Student: How does a small protein grip a site that mixes exposed strand backbone, greasy helix faces and polar loops? My target is a dienelactone hydrolase domain-containing protein from Fagaceae.

Target: MKCKVIVQIANTDFTKATVLLHPSWVTLDDIKAVKVPISILAAELDNGTPPELLKQFEEALTANKVNNFIKIFPKVKHGWTVRYNETDIPTVKAANEAHKDLLDWLSKYLRKH

Starting binder, 77 residues: GSYRFAPRFDPETGDAEFFLASRDSGEPAFVEISLSDDPDVSLRHLERLFRLIAERFGAPPDGNWARALLEFARLLR

Predicted complex (target, then binder):
């Protein structure tokens, strides 16, 4: 029941790209089933996506020849892009950077116009 | 160009997911965002993200999508 939706979507040629923004409940088995370009934008201070697990994700995607971009945002917590305090300038910058990375990834695979 | 959102919820995690696809091209992308424990706070930040997507891709998602997403999350709590 955890990230089964991502596995179901990623197993079809229906989507051209996927972005996971501070995801929950993503396992290595889920990532091994991904067949479409995927970006994972993760918080450093997130026990659900520790750096070693994200390295395993990158290795698995690369071994399967799936285009990927995995980025760990330093000093932010799980969910930072949807709960940041606007006076916390470093976190605001990290959220803006994650939004830009998400948009850049989508722009590689979605046609404009 | 208009865009289509298709939100989904996982009631056990509180995750929100949506497709983003141009109605003209039909080439969808999938975005998954884990919601915070406070759906009202998440709505404001999701609306900001939706506006950035609309600016980049030339068509706004309807603000009603973010509101519908929040209402689904409340029903699943």
């Amino acid at each position: 029941m955890k990230c089964k939706v991502i596995v179901q979507i990623a197993n079809t040629d229906f989507t051209k790209a996927t972005v996971l923004l501070h995801p929950s409940w993503v396992t290595l088995d889920d990532i091994k089933a991904v067949k479409v370009p995927i970006s994972i934008l993760a918080a450093e201070l997130d026990n659900g996506t520790p750096p070693e697990l994200l390295k395993q994700f990158e290795e698995a995607l690369t071994a399967n020849k799936v285009n990927n971009f995995i980025k760990i945002f330093p000093k932010v917590k799980h969910g930072w892009t949807v709960r940041y305090n606007e006076t916390d300038i470093p976190t605001v910058k990290a959220a803006n950077e994650a939004h830009k990375d998400l948009l850049d990834w989508l722009s590689k695979y979605l046609r404009k116009h | 160009g208009s865009y289509r959102f298709a939100p989904r919820f996982d009631p056990e995690t509180g995750d929100a997911e949506f497709f983003l696809a141009s109605r003209d091209s039909g080439e969808p992308a999938f975005v998954e965002i884990s919601l915070s424990d406070d759906p009202d706070v998440s709505l404001r930040h999701l609306e900001r993200l939706f506006r950035l997507i609309a600016e980049r891709f030339g068509a706004p998602p309807d603000g009603n999508w973010a509101r519908a997403l929040l209402e689904f999350a409340r029903l699943l709590r």

Tutor: It has to replace the hydrogen bonds that water makes there while covering the nonpolar patches. This binder starts with its third strand paired to target residues 17 to 21 and its first helix against target His99, Leu103 and Leu106. Every structure and outcome here is computed, not measured.

Student: Can the binder's Asp37 to Leu variant out-bind the starting design?

Tutor: Yes, it is predicted to, and it becomes the working design. In this loop, Asp only grazes target Arg83, and Leu has no steady partner. Any benefit seems indirect: binder His45 gains a hydrogen bond to target Glu86, and binder Leu46 settles against target Val82.

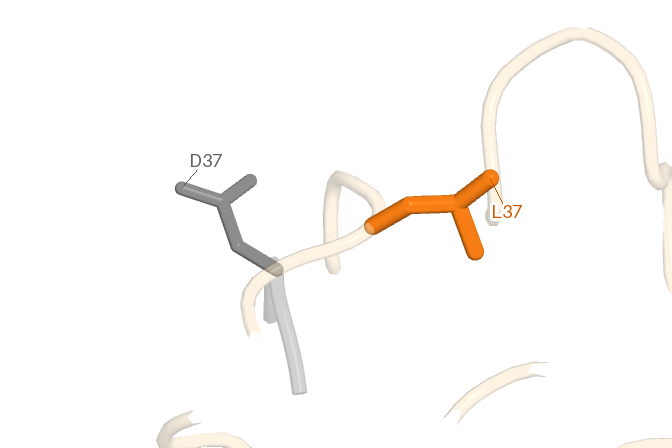
Asp37 to Leu, with the old side chain gray and the new one orange; target residues, blue in these close-ups, are too distant to appear. Throughout, dashed lines are the polar contacts of just the one model drawn; some don't hold up in repeat predictions, and the text doesn't count them.

Student: How do you rate Thr13 to Gln?

Tutor: Most likely neutral, by prediction. This loop residue trades packing on target Lys2 for packing on Lys4, one flexible neighbor for another.

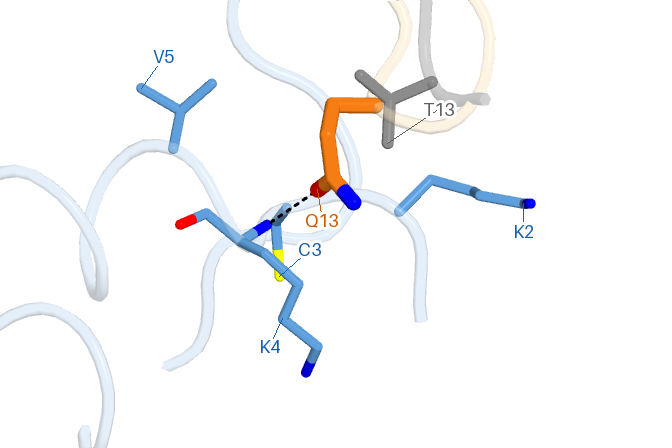
Thr13 to Gln near target Lys2 and Lys4, with the old binder laid onto the new pose.

Student: Is Thr13 to Ala bad news?

Tutor: Neither good nor bad in the model. Ala only brushes target Met1 and Lys2. Since longer and shorter side chains both tie, this contact probably contributes little, and Thr stays.

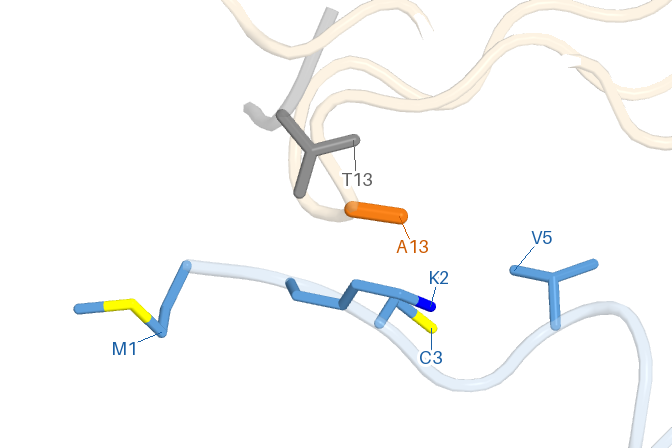
Thr13 to Ala near target Met1 and Lys2.

Student: Would Val31 to Leu, Leu35 to Ile, His45 to Leu and Ile53 to Leu together loosen the hold?

Tutor: Yes, the predicted hold loosens. In the first helix, Leu45 still covers target Val82 and Tyr84 but cannot hydrogen-bond to Glu86, and Leu53 keeps target Leu103 but loses Leu102. Strand residue 31 moves from target Leu106 to Val19 and Leu102, and loop residue 35 loses its faint contacts. The lost hydrogen bond is only one suspect.

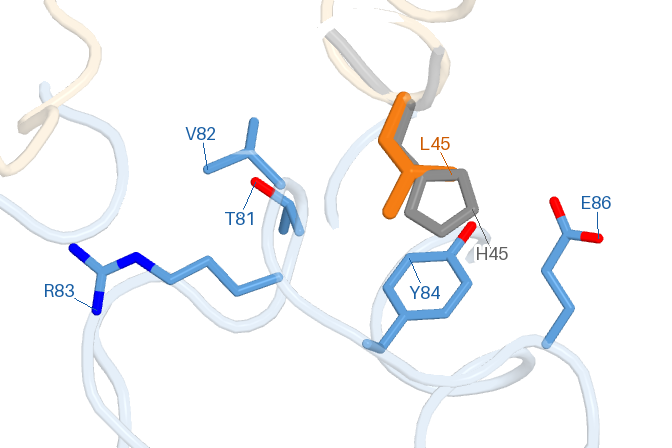
His45 to Leu beside target Val82, Tyr84 and Glu86.

Student: What would you expect from Arg44 to Ile?

Tutor: Expect roughly unchanged binding. This helix position loses its salt bridge to target Glu86 and gains nothing. Perhaps the ion pair barely repays the cost of displacing water. Arg stays.

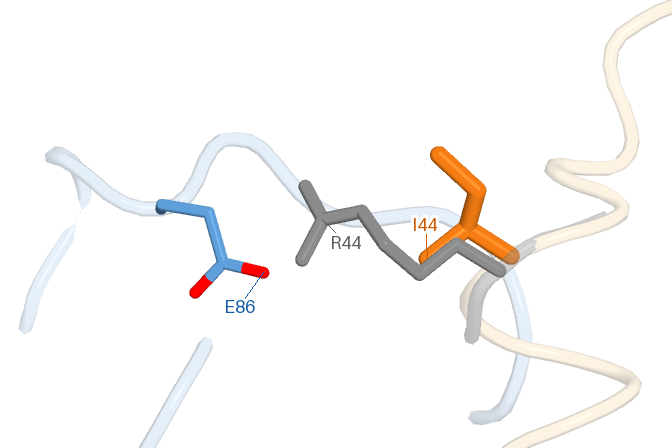
Arg44 to Ile beside target Glu86.

Student: Is a variant with Glu32 to Lys, Asp38 to Asn, Leu46 to Tyr and Leu52 to Ser tighter or looser?

Tutor: Looser, as modelled. Lys32 preserves the strand pairing, and Tyr46 still rests on target Val82. But neutral Asn38 gives up a salt bridge to target Arg83, and little Ser52 no longer covers target His99. Either loss could contribute.

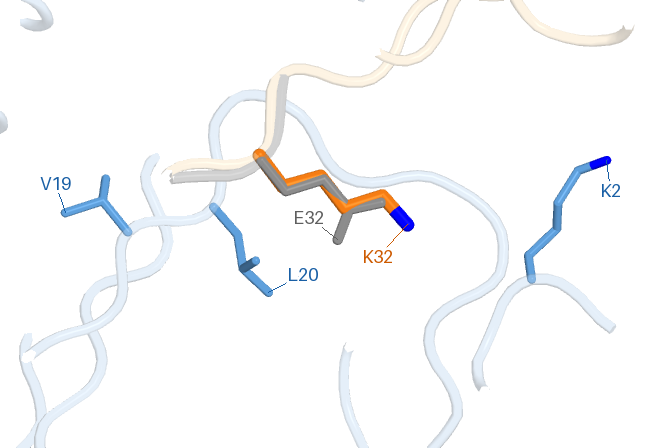
Glu32 to Lys near target Lys2, Val19 and Leu20.

Student: Can Glu27 to Arg, Phe30 to Val, Ser34 to Asp and Leu35 to Asn out-bind the working design?

Tutor: Yes, in the prediction, and all four carry forward. Where Glu27 simply leaned on target Lys16, Arg also hydrogen-bonds to the backbone of Asp13 and Thr15. Val30, a shape that favors strands, packs on target Ile6, Thr15 and Thr18 in place of Phe's contact with Val5.

At the strand's end, Asp34 keeps Ser's hydrogen bonds and adds others, to the backbone of target Ser24 and from its own backbone to His78. Asn35 touches the target only lightly. The credit belongs to the group.

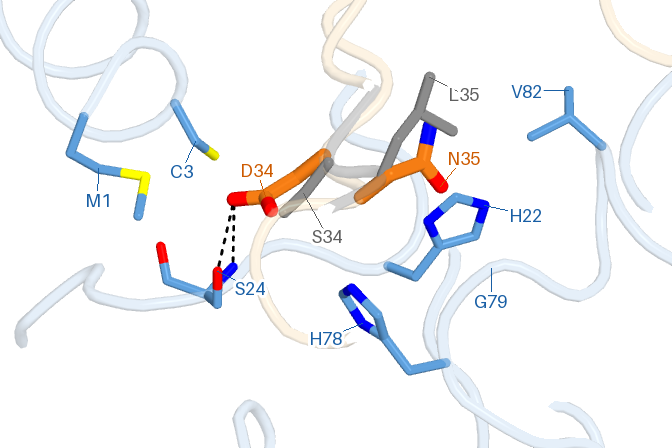
Ser34 to Asp and Leu35 to Asn among target His22, Ser24, His78 and Val82.

Student: How do you rate Asp34 to Thr?

Tutor: Most likely harmful, the model says. Thr preserves the pairing with target Leu21 but loses the hydrogen bonds to Ser24 and His78 and the packing on Cys3. Its short, branched side chain seems a poor substitute for a carboxylate here.

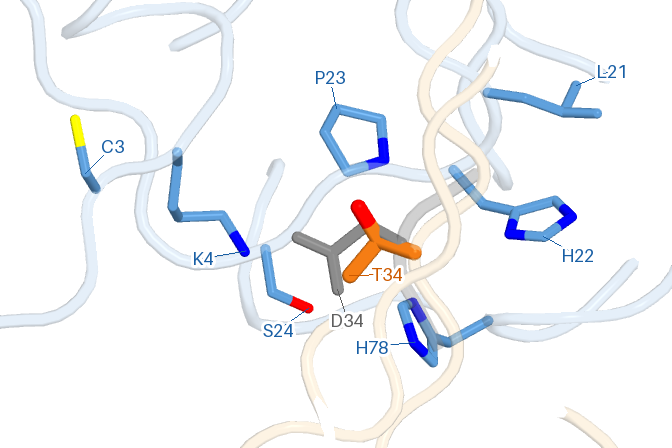
Asp34 to Thr near target Cys3, Ser24 and His78.

Student: Is Asp34 to Asn bad news?

Tutor: Yes, very bad news for predicted binding. Asn is nearly the same shape and hydrogen-bonds to target Ser24 and His78. Yet, like Thr, it misses the Ser24 backbone and Cys3, and binder His45 also lets go of target Glu86. I infer that this loop prefers a charged acceptor to a neutral amide.

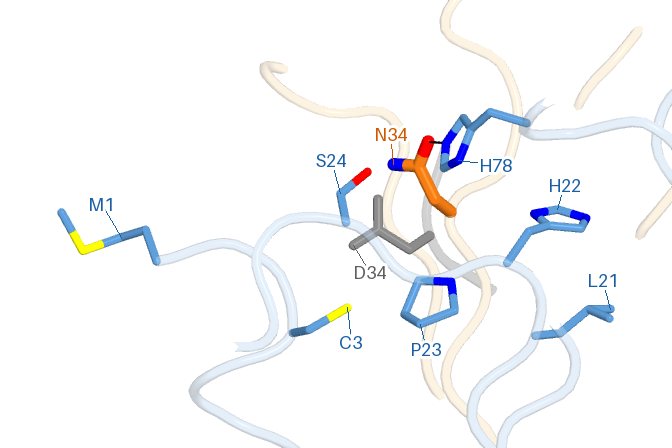
Asp34 to Asn near target Cys3, Ser24 and His78.

Student: Would Arg56 to His loosen the hold?

Tutor: No, it is predicted to tighten it, and His joins the working design. Late in the first helix, Arg forms a salt bridge with target Asp104. His gives that up, keeps Leu103 and Ser107, and adds packing and hydrogen bonds with target Arg111. A compact, mostly neutral ring plausibly sits beside that positive charge more easily. Binder Phe18 also reaches target Leu106.

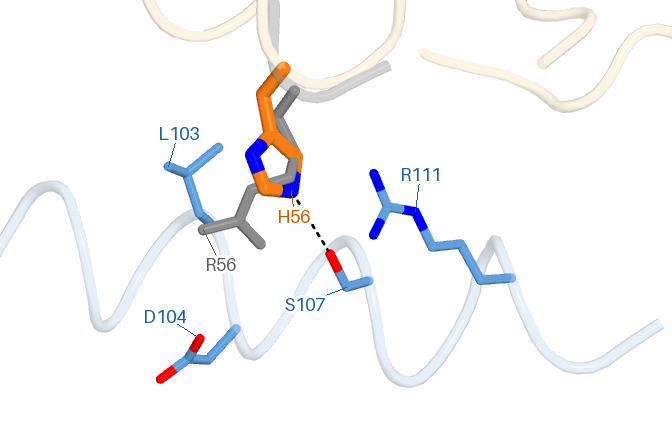
Arg56 to His among target Leu103, Asp104, Ser107 and Arg111.

Student: What would you expect from Glu32 to Met, Asp34 to Ser, His56 to Arg and Phe72 to Arg?

Tutor: Expect much weaker binding. Met32 exchanges target Lys2, Cys3 and Ile6 for Val5, while Ser34 keeps the hydrogen bonds but loses Cys3. Arg56 abandons target Arg111, and in the second helix Arg72 loses the aromatic packing on target Phe14. Only the return to Arg56 has been compared on its own, and it is the less favored residue.

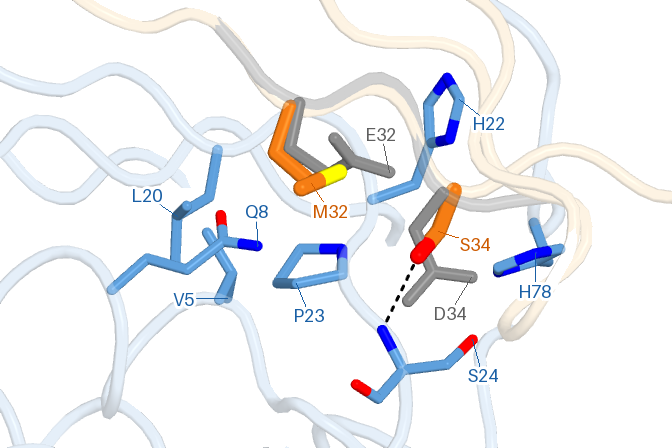
Asp34 to Ser and Glu32 to Met near target Val5, Leu20, Ser24 and His78.

Student: Is His45 to Gln tighter or looser?

Tutor: Far looser by prediction, with no reliable placement of the binder to read contacts from. His packs on target Val82 and Tyr84 while hydrogen-bonding to Glu86. Gln can form hydrogen bonds too, so the ring's shape may matter.

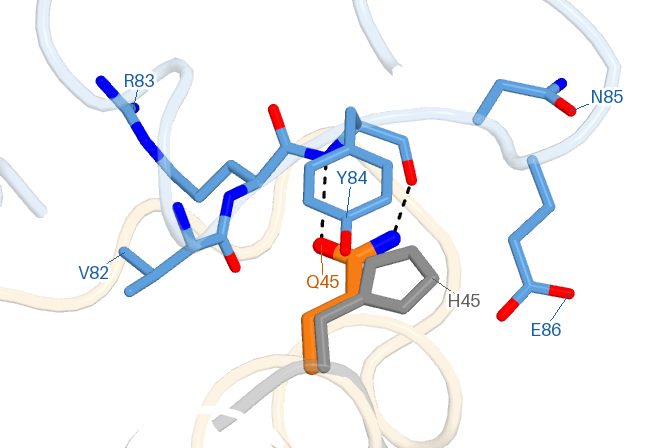
His45 to Gln near target Val82, Tyr84 and Glu86.

Student: Can Pro39 to Glu out-bind the working design?

Tutor: No, it falls short in the model. Pro has no steady target partner, and Glu barely reaches target Arg83. Meanwhile, backbone hydrogen bonds vanish between binder Leu37 and target His78, and between binder Ser42 and target Val82. Proline's rigidity may hold this loop in position.

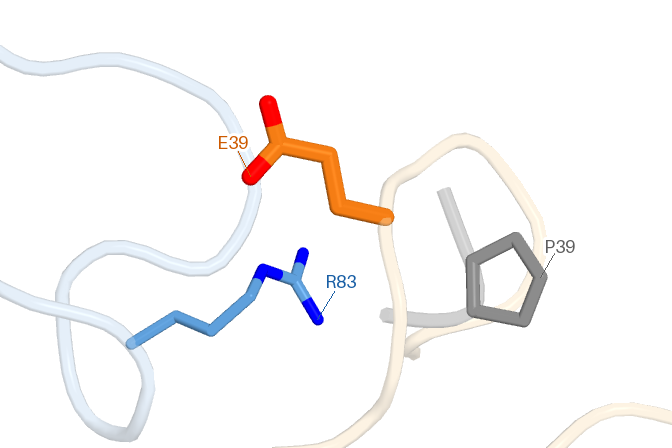
Pro39 to Glu near target Arg83, with the old binder laid onto the new pose.

Student: How do you rate Ala29 to Gly, Glu32 to Ser, Leu37 to Pro and Arg77 to Gln?

Tutor: Most likely very harmful, as computed. On the strand, Gly29 loses firm packing on target Ala17 and Leu110, and Ser32 loses Lys2. Leu37 by now packs on target Ser24 and His78 and makes a backbone hydrogen bond to His78, all of which Pro gives up. Terminal Gln77 leaves target Val5. New backbone hydrogen bonds from binder Ser36 apparently cannot compensate.

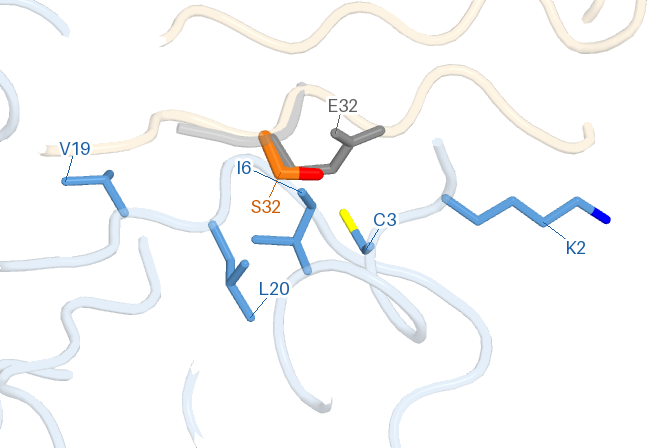
Glu32 to Ser near target Lys2, Cys3 and Ile6.

Student: Is Ser2 to Arg bad news?

Tutor: Yes, predicted binding weakens. Neither residue steadily touches the target from the binder's tip. Binder Glu32 loses target Lys2 and binder Ser25 gains a hydrogen bond to target Lys16, but these shifts offer no clear explanation.

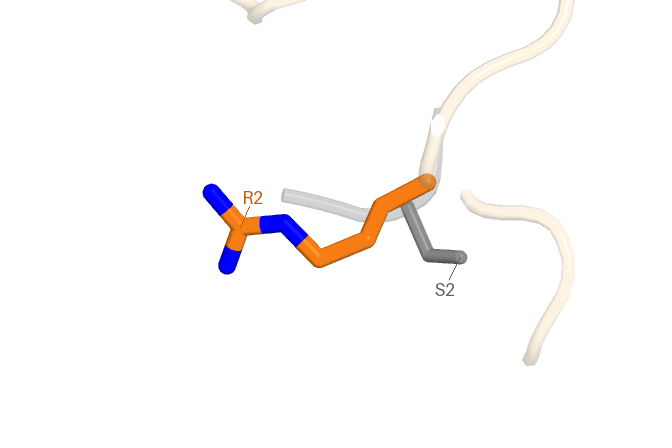
Ser2 to Arg, with no target residue near enough to draw.

Student: Would Phe19 to Asp, Ile33 to Met, Arg44 to Phe and His45 to Asn loosen the hold?

Tutor: Yes, greatly, in the prediction. Phe44 and Asn45 both lose their bonds to target Glu86, although Asn finds the backbone of Val82 and Tyr84. Asp19 drops a faint contact with target Phe14, while Met33 keeps Ile's partners and adds target His22. Given the single substitutions, I suspect position 45 more than 44.

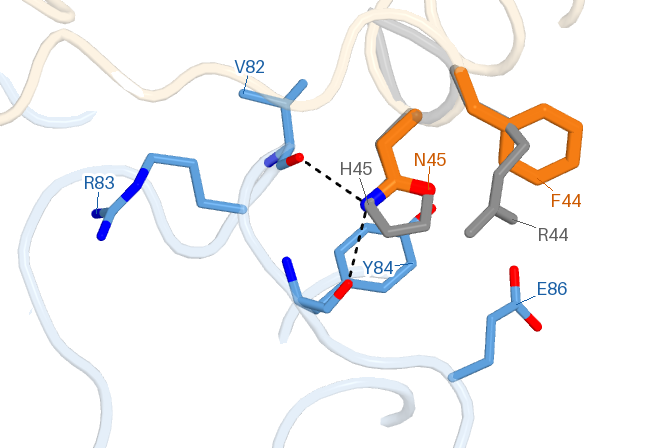
His45 to Asn and Arg44 to Phe near target Val82, Tyr84 and Glu86.

Student: What would you expect from Asp34 to Leu, Arg44 to Asn, His45 to Tyr and Phe72 to Leu?

Tutor: Expect much weaker binding. The pose shifts, and Leu34 keeps only target Cys3, losing every hydrogen bond. Bulkier Tyr45 turns to target Thr81 and His99, Asn44 leaves target Glu86, and Leu72 leaves target Phe14. Altering both 34 and 45, each sensitive alone, probably explains much of it.

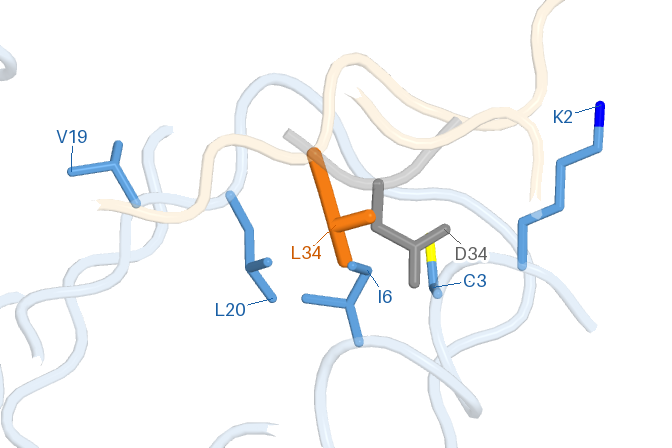
Asp34 to Leu near target Cys3, Val19 and Leu20, with the old binder laid onto the new pose.

Student: Which design comes out best overall?

Tutor: The one combining Glu27 to Arg, Phe30 to Val, Ser34 to Asp, Leu35 to Asn, Asp37 to Leu and Arg56 to His. It is predicted to bind far better than the start, with a confidently modelled interface.

Final binder: GSYRFAPRFDPETGDAEFFLASRDSGRPAVVEIDNSLDPDVSLRHLERLFRLIAEHFGAPPDGNWARALLEFARLLR

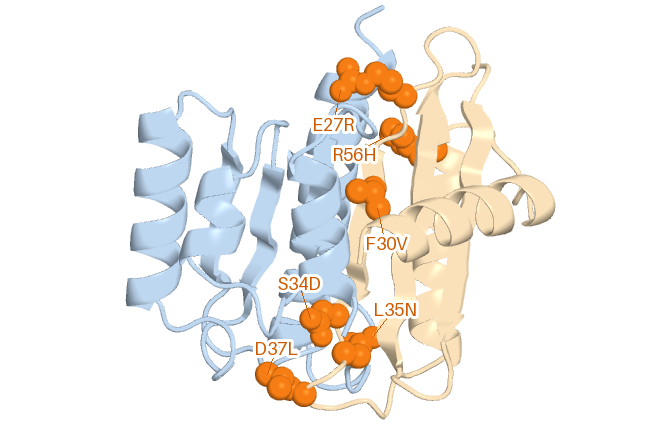
The final complex, with the target pale blue, the binder pale orange and the side chains that differ from the start as orange spheres.

Student: What does this target want from a binder?

Tutor: The predictions favor a strand, binder residues 30 to 34, paired with target Ala17, Val19 and Leu21 and ending in Asp beside the Ser24 loop. They favor His45 against target Val82, Tyr84 and Glu86, and His56 beside target Ser107 and Arg111. Pro39 seems to brace the loop between strand and helix, where Leu37 does better than Asp.

Nonpolar binder residues 31, 49, 52, 53 and 57 cover the target helix, Phe72 meets target Phe14, and Arg27 reaches exposed target backbone, though none of these is tested alone. Binder positions 13 and 44 tolerate the substitutions tried. Avoid neutral replacements for Asp34, replacing His45 or Pro39, and Arg at 2 or 56. A salt bridge alone is no reason to keep a residue here, since close fit and well-placed hydrogen bonds appear to count for more.